The target is Prp, a ribosomal processing cysteine protease from Pectinatus. Its binding site spans a helical face and a neighbouring strand and loop, and the binder is a nanobody.

Target sequence: MIKITVIRNSAEKVMGLLIKGHSGTGAYGSDIVCAAVSALAQSVILSLTEHVKSKTDFDIRPGYLYLTLQDQPTEITEAVFSVALLGFREIKRNNPKNVTISNSRG

Starting nanobody: EVKLVESGGGLVQPGGSLRLSCAASGSILRILLMGWYRQTPGKQRDLVADISIKGKTNYGDSVKGRFTISRDNTKNTVYLQMNSLKPEDTAVYYCYGFFFGNLHYWGQGTQVTVSS

Predicted complex (target, then binder):
């Protein structure tokens, strides 16, 4: 089970991601689903840190990914996140028992 | 192929120090996190310490304050400085690498023995 939490501010703009339960050991039969979610989330981090050069706080470990913006969201950061969010929704649609997506106020 | 090569293990007296190093080679992918696990016979590998690409560290409770993990990104190398060693620290220490694309690699392990 992969739990994706989208962290939003009061204006509903994306402030970050929290992803738990993707196993680096491949402990369950949805190894390809874990890889897809991980690649999308990790690409957001690389884009924000290396291309956009946003101030971020993040931590990536097996089964855990945390990312937050340290400044206000922009049109550019929203576009970067939208790639991953749309991808997460497609993965969930095809794997509804393996993926949950929720929102939280951060 | 990705290879993780440990060095620095050995025999040391209680209260002594050792410095482990682990070099990653053969990787064309971004290293997201590297670290150290340890294992005693018949038990699971336990986290000792890890360090992320942004420099965030995480330590097992039993080693906090005694062990320090650091990295040299220019050489894809991580170090574990182990101070105030205790007999309970005796184990095989495995280098661990977590790479872009959810790839996981382990070193061969290096023995650390703490005894008088």
């Amino acid at each position: 089970m992969i739990k994706i939490t989208v962290i939003r501010n009061s204006a509903e703009k994306v402030m970050g991601l929290l992803i738990k339960g993707h196993s680096g050991t491949g402990a369950y039969g949805s190894d390809i689903v874990c890889a897809a979610v991980s690649a999308l989330a990790q690409s957001v981090i690389l884009s924000l840190t290396e291309h956009v050069k946003s101030k971020t706080d993040f931590d990536i470990r097996p089964g855990y990914l945390y990312l937050t913006l340290q400044d206000q969201p922009t049109e550019i950061t929203e576009a970067v996140f939208s790639v991953a969010l749309l991808g997460f929704r497609e993965i969930k649609r095809n794997n509804p028992k393996n993926v949950t997506i929720s929102n939280s106020r951060g | 192929e990705v290879k993780l090569v440990e060095s620095g293990g050995g025999l040391v007296q209680p209260g002594g120090s050792l410095r482990l190093s682990c070099a990653a080679s053969g990787s064309i992918l971004r290293i997201l996190l590297m670290g150290w696990y340890r294992q005693t016979p018949g038990k699971q590998r336990d986290l000792v310490a890890d360090i992320s690409i942004k420099g965030k560290t995480n330590y097992g409770d039993s080693v906090k304050g005694r062990f320090t993990i650091s990295r040299d990104n220019t050489k894809n190398t991580v170090y574990l400085q182990m101070n105030s060693l205790k007999p309970e620290d005796t184990a095989v220490y495995y280098c661990y690498g977590f790479f872009f694309g959810n790839l996981h690699y382990w070193g061969q392990g290096t023995q650390v023995t703490v005894s008088s």

Residues are numbered sequentially along each chain, without an antibody numbering scheme, and every substitution is in the nanobody. All structures and binding effects here are computed, and experiments would be needed to confirm them.

In CDR1, Arg30 forms a salt bridge with target Glu50 and touches Leu46, while Phe98 in CDR3 rests against target Ile60, Arg61 and Pro62. What follows from changing arginine 30 to histidine and phenylalanine 98 to valine?

Result: The mutant is predicted to bind more weakly than the starting design, which remains the running best. It has no reliable bound structure. Shorter side chains may sacrifice both the salt bridge and the packing, but their effects cannot be separated.

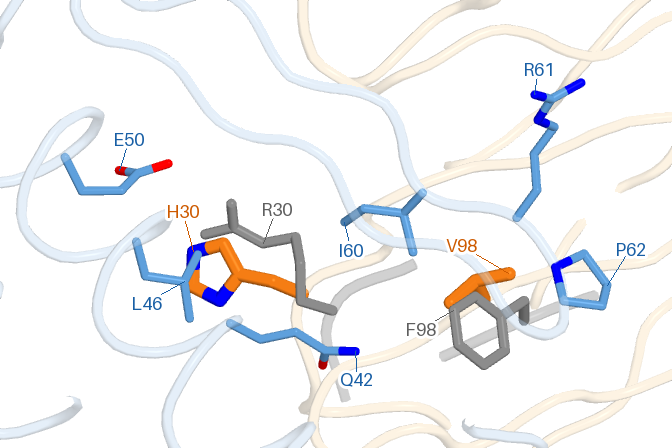
Arginine 30 to histidine and phenylalanine 98 to valine, old side chains gray and new orange, with target Glu50 and Pro62 among the blue residues. The close-ups each come from a single predicted structure, whose polar contacts are dashed; the text follows the consensus of the predictions, so the two can differ.

Phe100 in CDR3 lies against Gln42 and Leu46 of the target helix, which Arg30 also contacts. How does arginine 30 to proline fare together with phenylalanine 100 to methionine?

Result: Predicted binding is weaker, and the new contacts are uncertain. Proline removes a charge and constrains the backbone, while methionine lacks a flat ring, so either could be responsible.

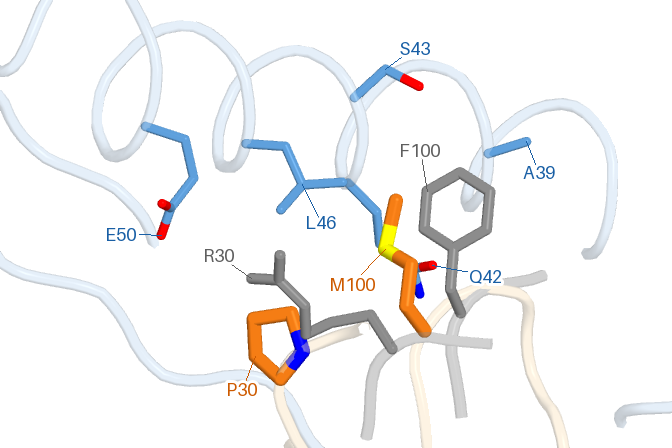
Arginine 30 to proline and phenylalanine 100 to methionine, near target Leu46 and Glu50.

Lys54 in CDR2 hydrogen-bonds to target Thr56 and leans on Phe58. What does lysine 54 to tyrosine do?

Result: The mutant is predicted to bind about as tightly and is not kept. Tyr54 contacts target Ile45 and Phe58, but the hydrogen bonding disappears and nanobody Ile53 leaves Phe58. Gains and losses may cancel.

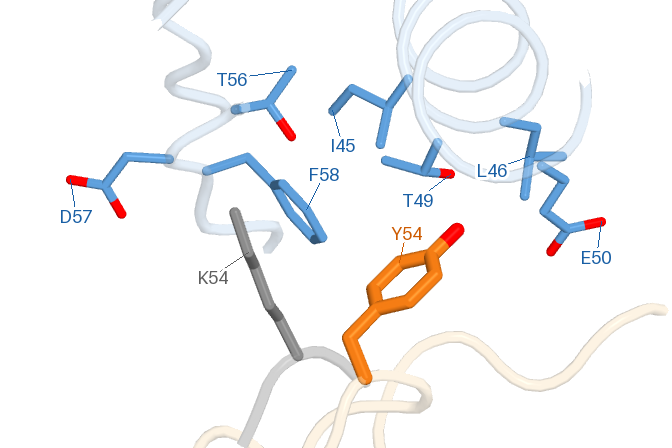
Lysine 54 to tyrosine, with target Ile45, Thr56 and Phe58.

Next door, Ile53 also sits against target Phe58. What is the effect of isoleucine 53 to tyrosine?

Result: Computed binding hardly changes, so the running best stands. Tyr53 only grazes target Glu50 and Phe58, and the nearby nanobody lysines lose some contact, suggesting that these interactions contribute little.

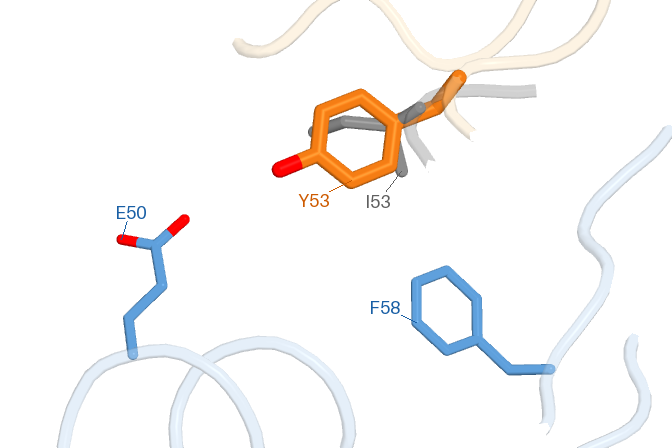
Isoleucine 53 to tyrosine, beside target Glu50 and Phe58.

Ser52 in CDR2 brushes target Asp59, and Asn102 in CDR3 lightly touches target Cys34, Ser38 and Gln42. What happens with serine 52 to asparagine plus asparagine 102 to glycine?

Result: This mutant is predicted to bind more weakly and cannot be placed confidently. Asparagine might crowd the target strand, or glycine might loosen CDR3.

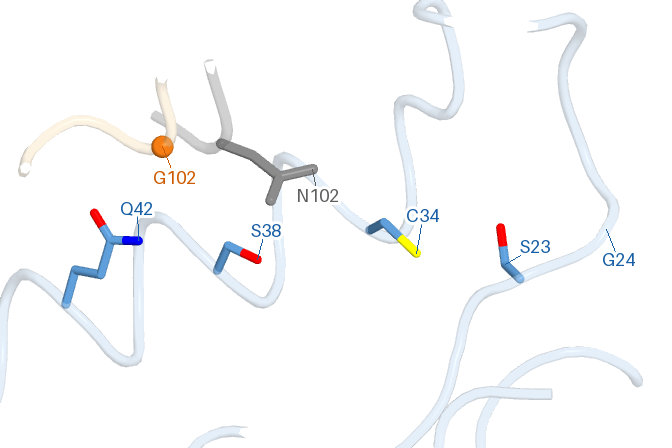
Asparagine 102 to glycine, with target Cys34, Ser38 and Gln42.

Leu32 in CDR1 contacts target Gln42 and Ile60, and Phe100 covers target Gln42 and Leu46. How do leucine 32 to isoleucine and phenylalanine 100 to alanine affect the design?

Result: Far weaker binding is predicted, with no dependable pose. Removing the ring probably leaves a gap over the helix, although altered branching at position 32 may contribute.

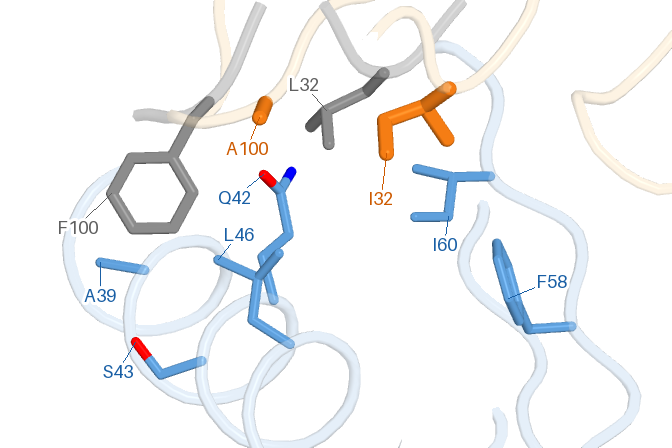
Leucine 32 to isoleucine and phenylalanine 100 to alanine, near target Gln42, Leu46 and Ile60.

Asn102 makes only glancing contact around target Ser38. What comes of asparagine 102 to histidine?

Result: Predicted affinity stays about level, and the substitution is set aside. His102 hydrogen-bonds to target Ser38 and the His22 backbone and touches Ser23, Cys34 and Ala35, while nanobody Phe98 loses target Ile60. The cost of stripping water from polar groups may offset the added contacts.

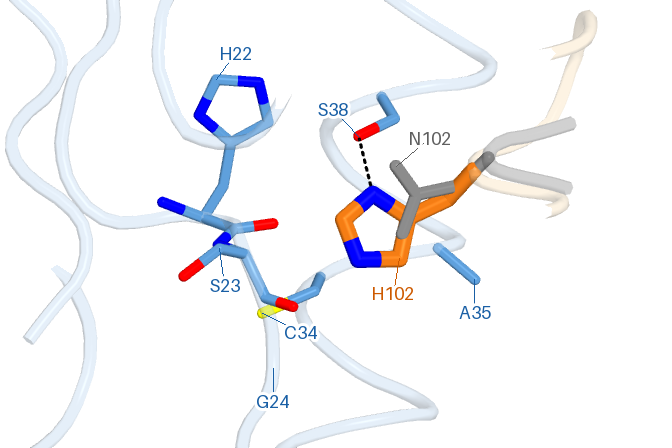
Asparagine 102 to histidine, among target His22, Cys34 and Ser38.

Phe98 spans target Ile60, Arg61 and Pro62. What does phenylalanine 98 to isoleucine do alone?

Result: The nanobody is predicted to bind more weakly, in an uncertain orientation. Isoleucine, like the earlier valine, is hydrophobic but branched, so the ring's reach and flat shape probably matter.

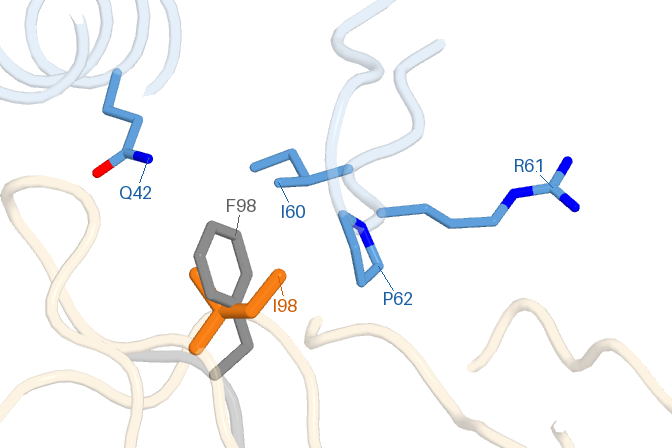
Phenylalanine 98 to isoleucine, with target Ile60, Arg61 and Pro62.

Back where Asn102 skims target Cys34, Ser38 and Gln42, how does asparagine 102 to leucine compare?

Result: Modelled binding weakens, and no trustworthy structure emerges. Since histidine is tolerated, this position may need a side chain capable of hydrogen bonding.

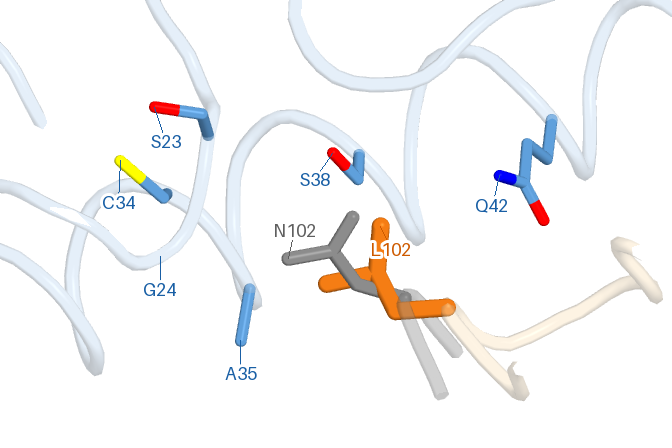
Asparagine 102 to leucine, near target Cys34, Ser38 and Gln42.

With Phe100 resting on target Gln42 and Leu46, what follows from phenylalanine 100 to arginine?

Result: The mutant is predicted to bind far more weakly. Its contacts are unresolved, but a flexible, charged side chain is probably poor cover for Leu46. The methionine and alanine mutants also fit a preference for the ring.

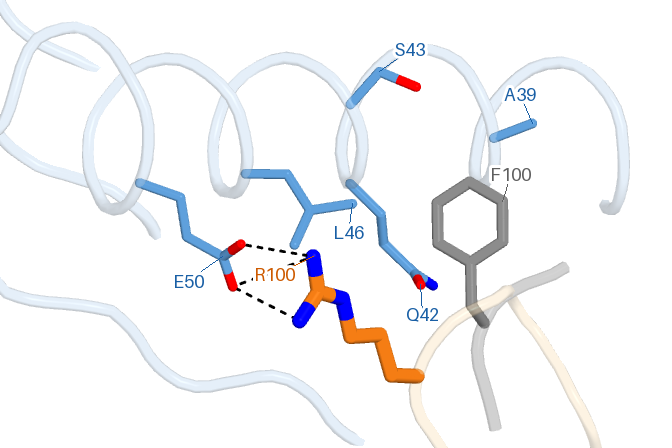
Phenylalanine 100 to arginine, by target Ala39, Gln42 and Leu46.

Lys56 in CDR2 makes a salt bridge with target Asp57 and lies along Phe58 and Asp59. What is the effect of lysine 56 to isoleucine?

Result: This mutant is predicted to bind more tightly and becomes the running best. Ile56 sits against target Asp59, and its backbone hydrogen-bonds to target Arg61. Nanobody Ser52 gains a hydrogen bond to Asp59, though Phe98 loses target Ile60. Isoleucine favors an extended backbone, which may align CDR2 well enough to outweigh the lost salt bridge.

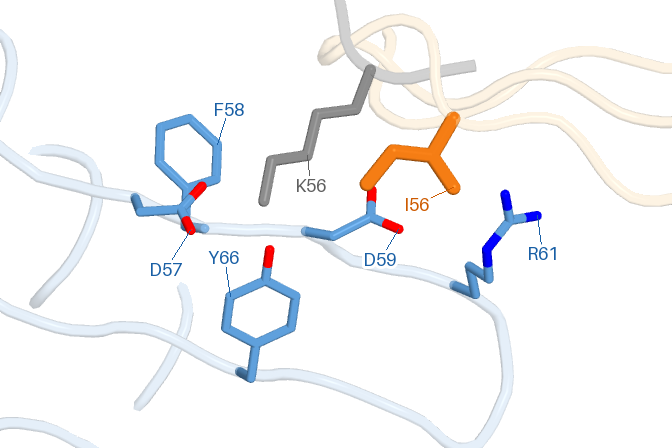
Lysine 56 to isoleucine, with target Asp57, Asp59 and Arg61.

With Ile56 in place, Lys54 touches just target Phe58. How does lysine 54 to tyrosine fare in this setting?

Result: Weaker binding is now predicted, so lysine stays. Tyr54 still meets Phe58 and nanobody Phe100 gains target Ala39, but the bond from Ser52 to target Asp59 breaks. The bulky ring may disturb an arrangement that the starting design lacks, which would explain its earlier neutrality.

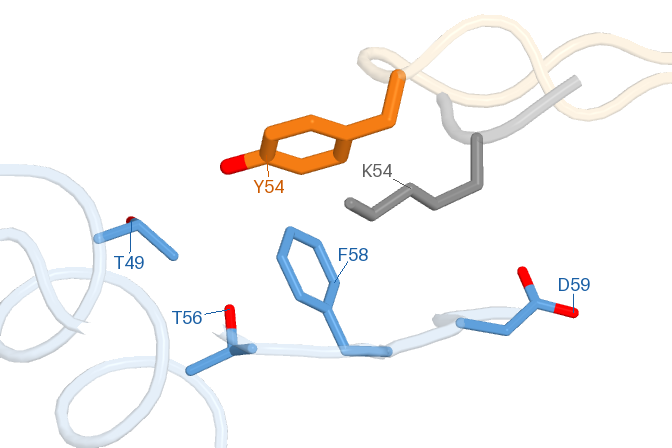
Lysine 54 to tyrosine, beside target Phe58 and Asp59.

In CDR3, Phe99 has no lasting target contact, while Asn102 now rests on target Ser38. What happens with phenylalanine 99 to glutamine and asparagine 102 to glycine?

Result: The pair is predicted to bind far more weakly, without a credible pose. Phe99 might support the loop's shape and glycine might make it floppy, but neither is tested alone.

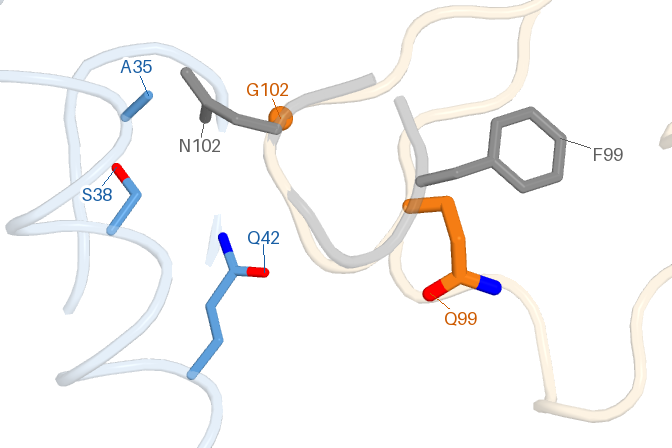
Phenylalanine 99 to glutamine and asparagine 102 to glycine, near target Ser38 and Gln42.

In the running best, Leu32 contacts target Ile60. What does leucine 32 to valine do?

Result: Predicted affinity falls. Val32 still reaches Ile60, and nanobody Phe98 and Phe100 gain packing, but Ser52 loses target Asp59 and nanobody Tyr96 loses target Pro62. The interface may shift unfavorably around the shorter side chain.

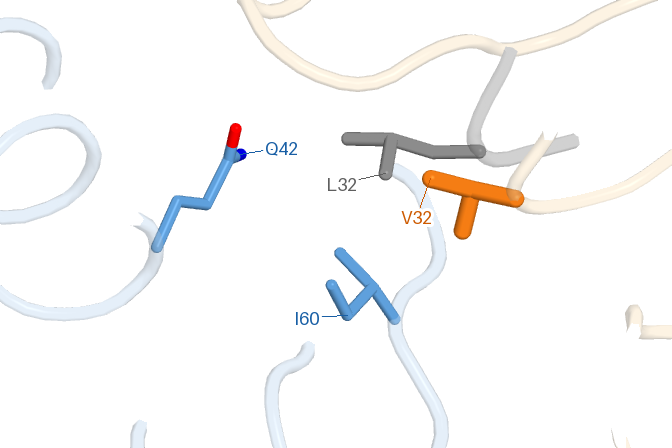
Leucine 32 to valine, with target Gln42 and Ile60.

At that same contact with target Ile60, what about leucine 32 to phenylalanine?

Result: Tighter binding is predicted, making this the running best. Phe32 touches target Gln42, Leu46 and Ile60, and nanobody Phe100 gains target Ala39. The Ser52 and Tyr96 contacts vanish as with valine, but fuller packing between helix and strand probably compensates.

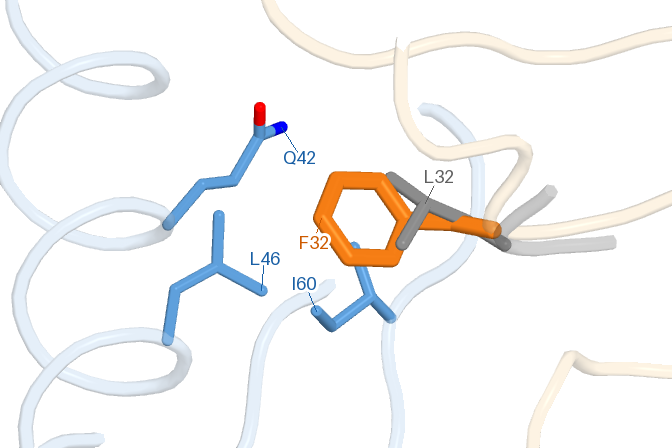
Leucine 32 to phenylalanine, among target Gln42, Leu46 and Ile60.

His104 in CDR3 leans on target Pro62. How does histidine 104 to serine compare?

Result: The mutant is predicted to bind about equally well, and histidine is retained. Ser104 makes no persistent target contact, so this interaction seems dispensable.

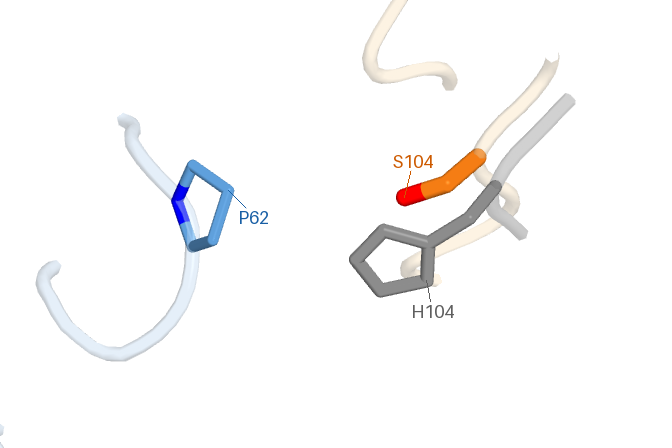
Histidine 104 to serine, beside target Pro62.

Phe32 bridges target Gln42, Leu46 and Ile60, and Lys54 touches target Phe58. What follows from phenylalanine 32 to leucine with lysine 54 to alanine?

Result: The mutant is predicted to bind more tightly, and both substitutions are kept. Leu32 contacts target Gln42 and Ile60, while Ala54 nestles against target Phe58 and Asp59. Nanobody Ser52 and Tyr96 regain their partners, though Ile53 leaves Phe58. Only Ala54 distinguishes this design from the earlier running best with Leu32 and Ile56, so alanine earns the credit for that comparison. Its small size may let CDR2 settle against the strand.

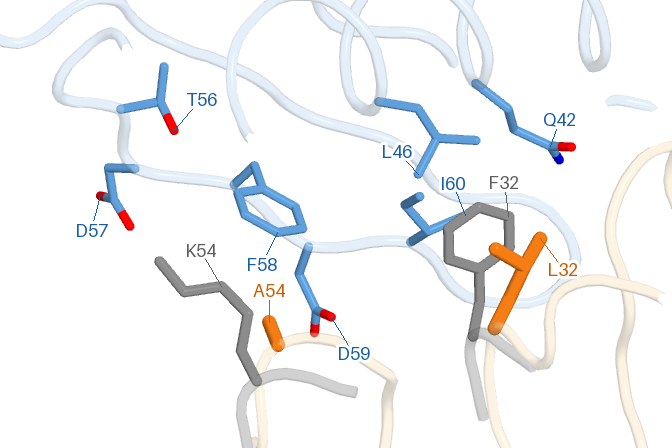
Phenylalanine 32 to leucine and lysine 54 to alanine, with target Gln42, Phe58, Asp59 and Ile60.

This last mutant is the best overall and is predicted to bind far more tightly than the start. Its net substitutions are lysine 54 to alanine and lysine 56 to isoleucine.

Final nanobody: EVKLVESGGGLVQPGGSLRLSCAASGSILRILLMGWYRQTPGKQRDLVADISIAGITNYGDSVKGRFTISRDNTKNTVYLQMNSLKPEDTAVYYCYGFFFGNLHYWGQGTQVTVSS

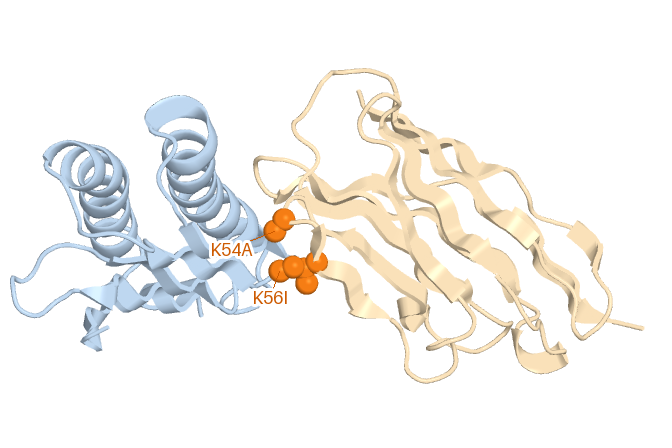
The final complex, target pale blue and nanobody pale orange, with nanobody Ala54 and Ile56 as orange spheres.

For this target, the predictions favor aromatic rings in CDR3, with Phe100 over target Ala39, Gln42 and Leu46, and Phe98 against target Arg61 and Pro62. Nanobody position 32 suits leucine or phenylalanine against target Ile60. Along the target strand, they favor a small residue at nanobody position 54 and isoleucine at 56, alongside Ser52 bonding to target Asp59.

Polar contacts surround this packing. In the final model, nanobody Asn102 hydrogen-bonds to target Ser38 and Gln42, and nanobody Arg30 and Asp50 form salt bridges with target Glu50 and Arg61, respectively, though neither bridge is tested alone. The predictions discourage replacing the rings at nanobody positions 98 and 100, shortening 32 to valine, putting tyrosine at 54 beside Ile56, and placing leucine, or possibly glycine, at 102.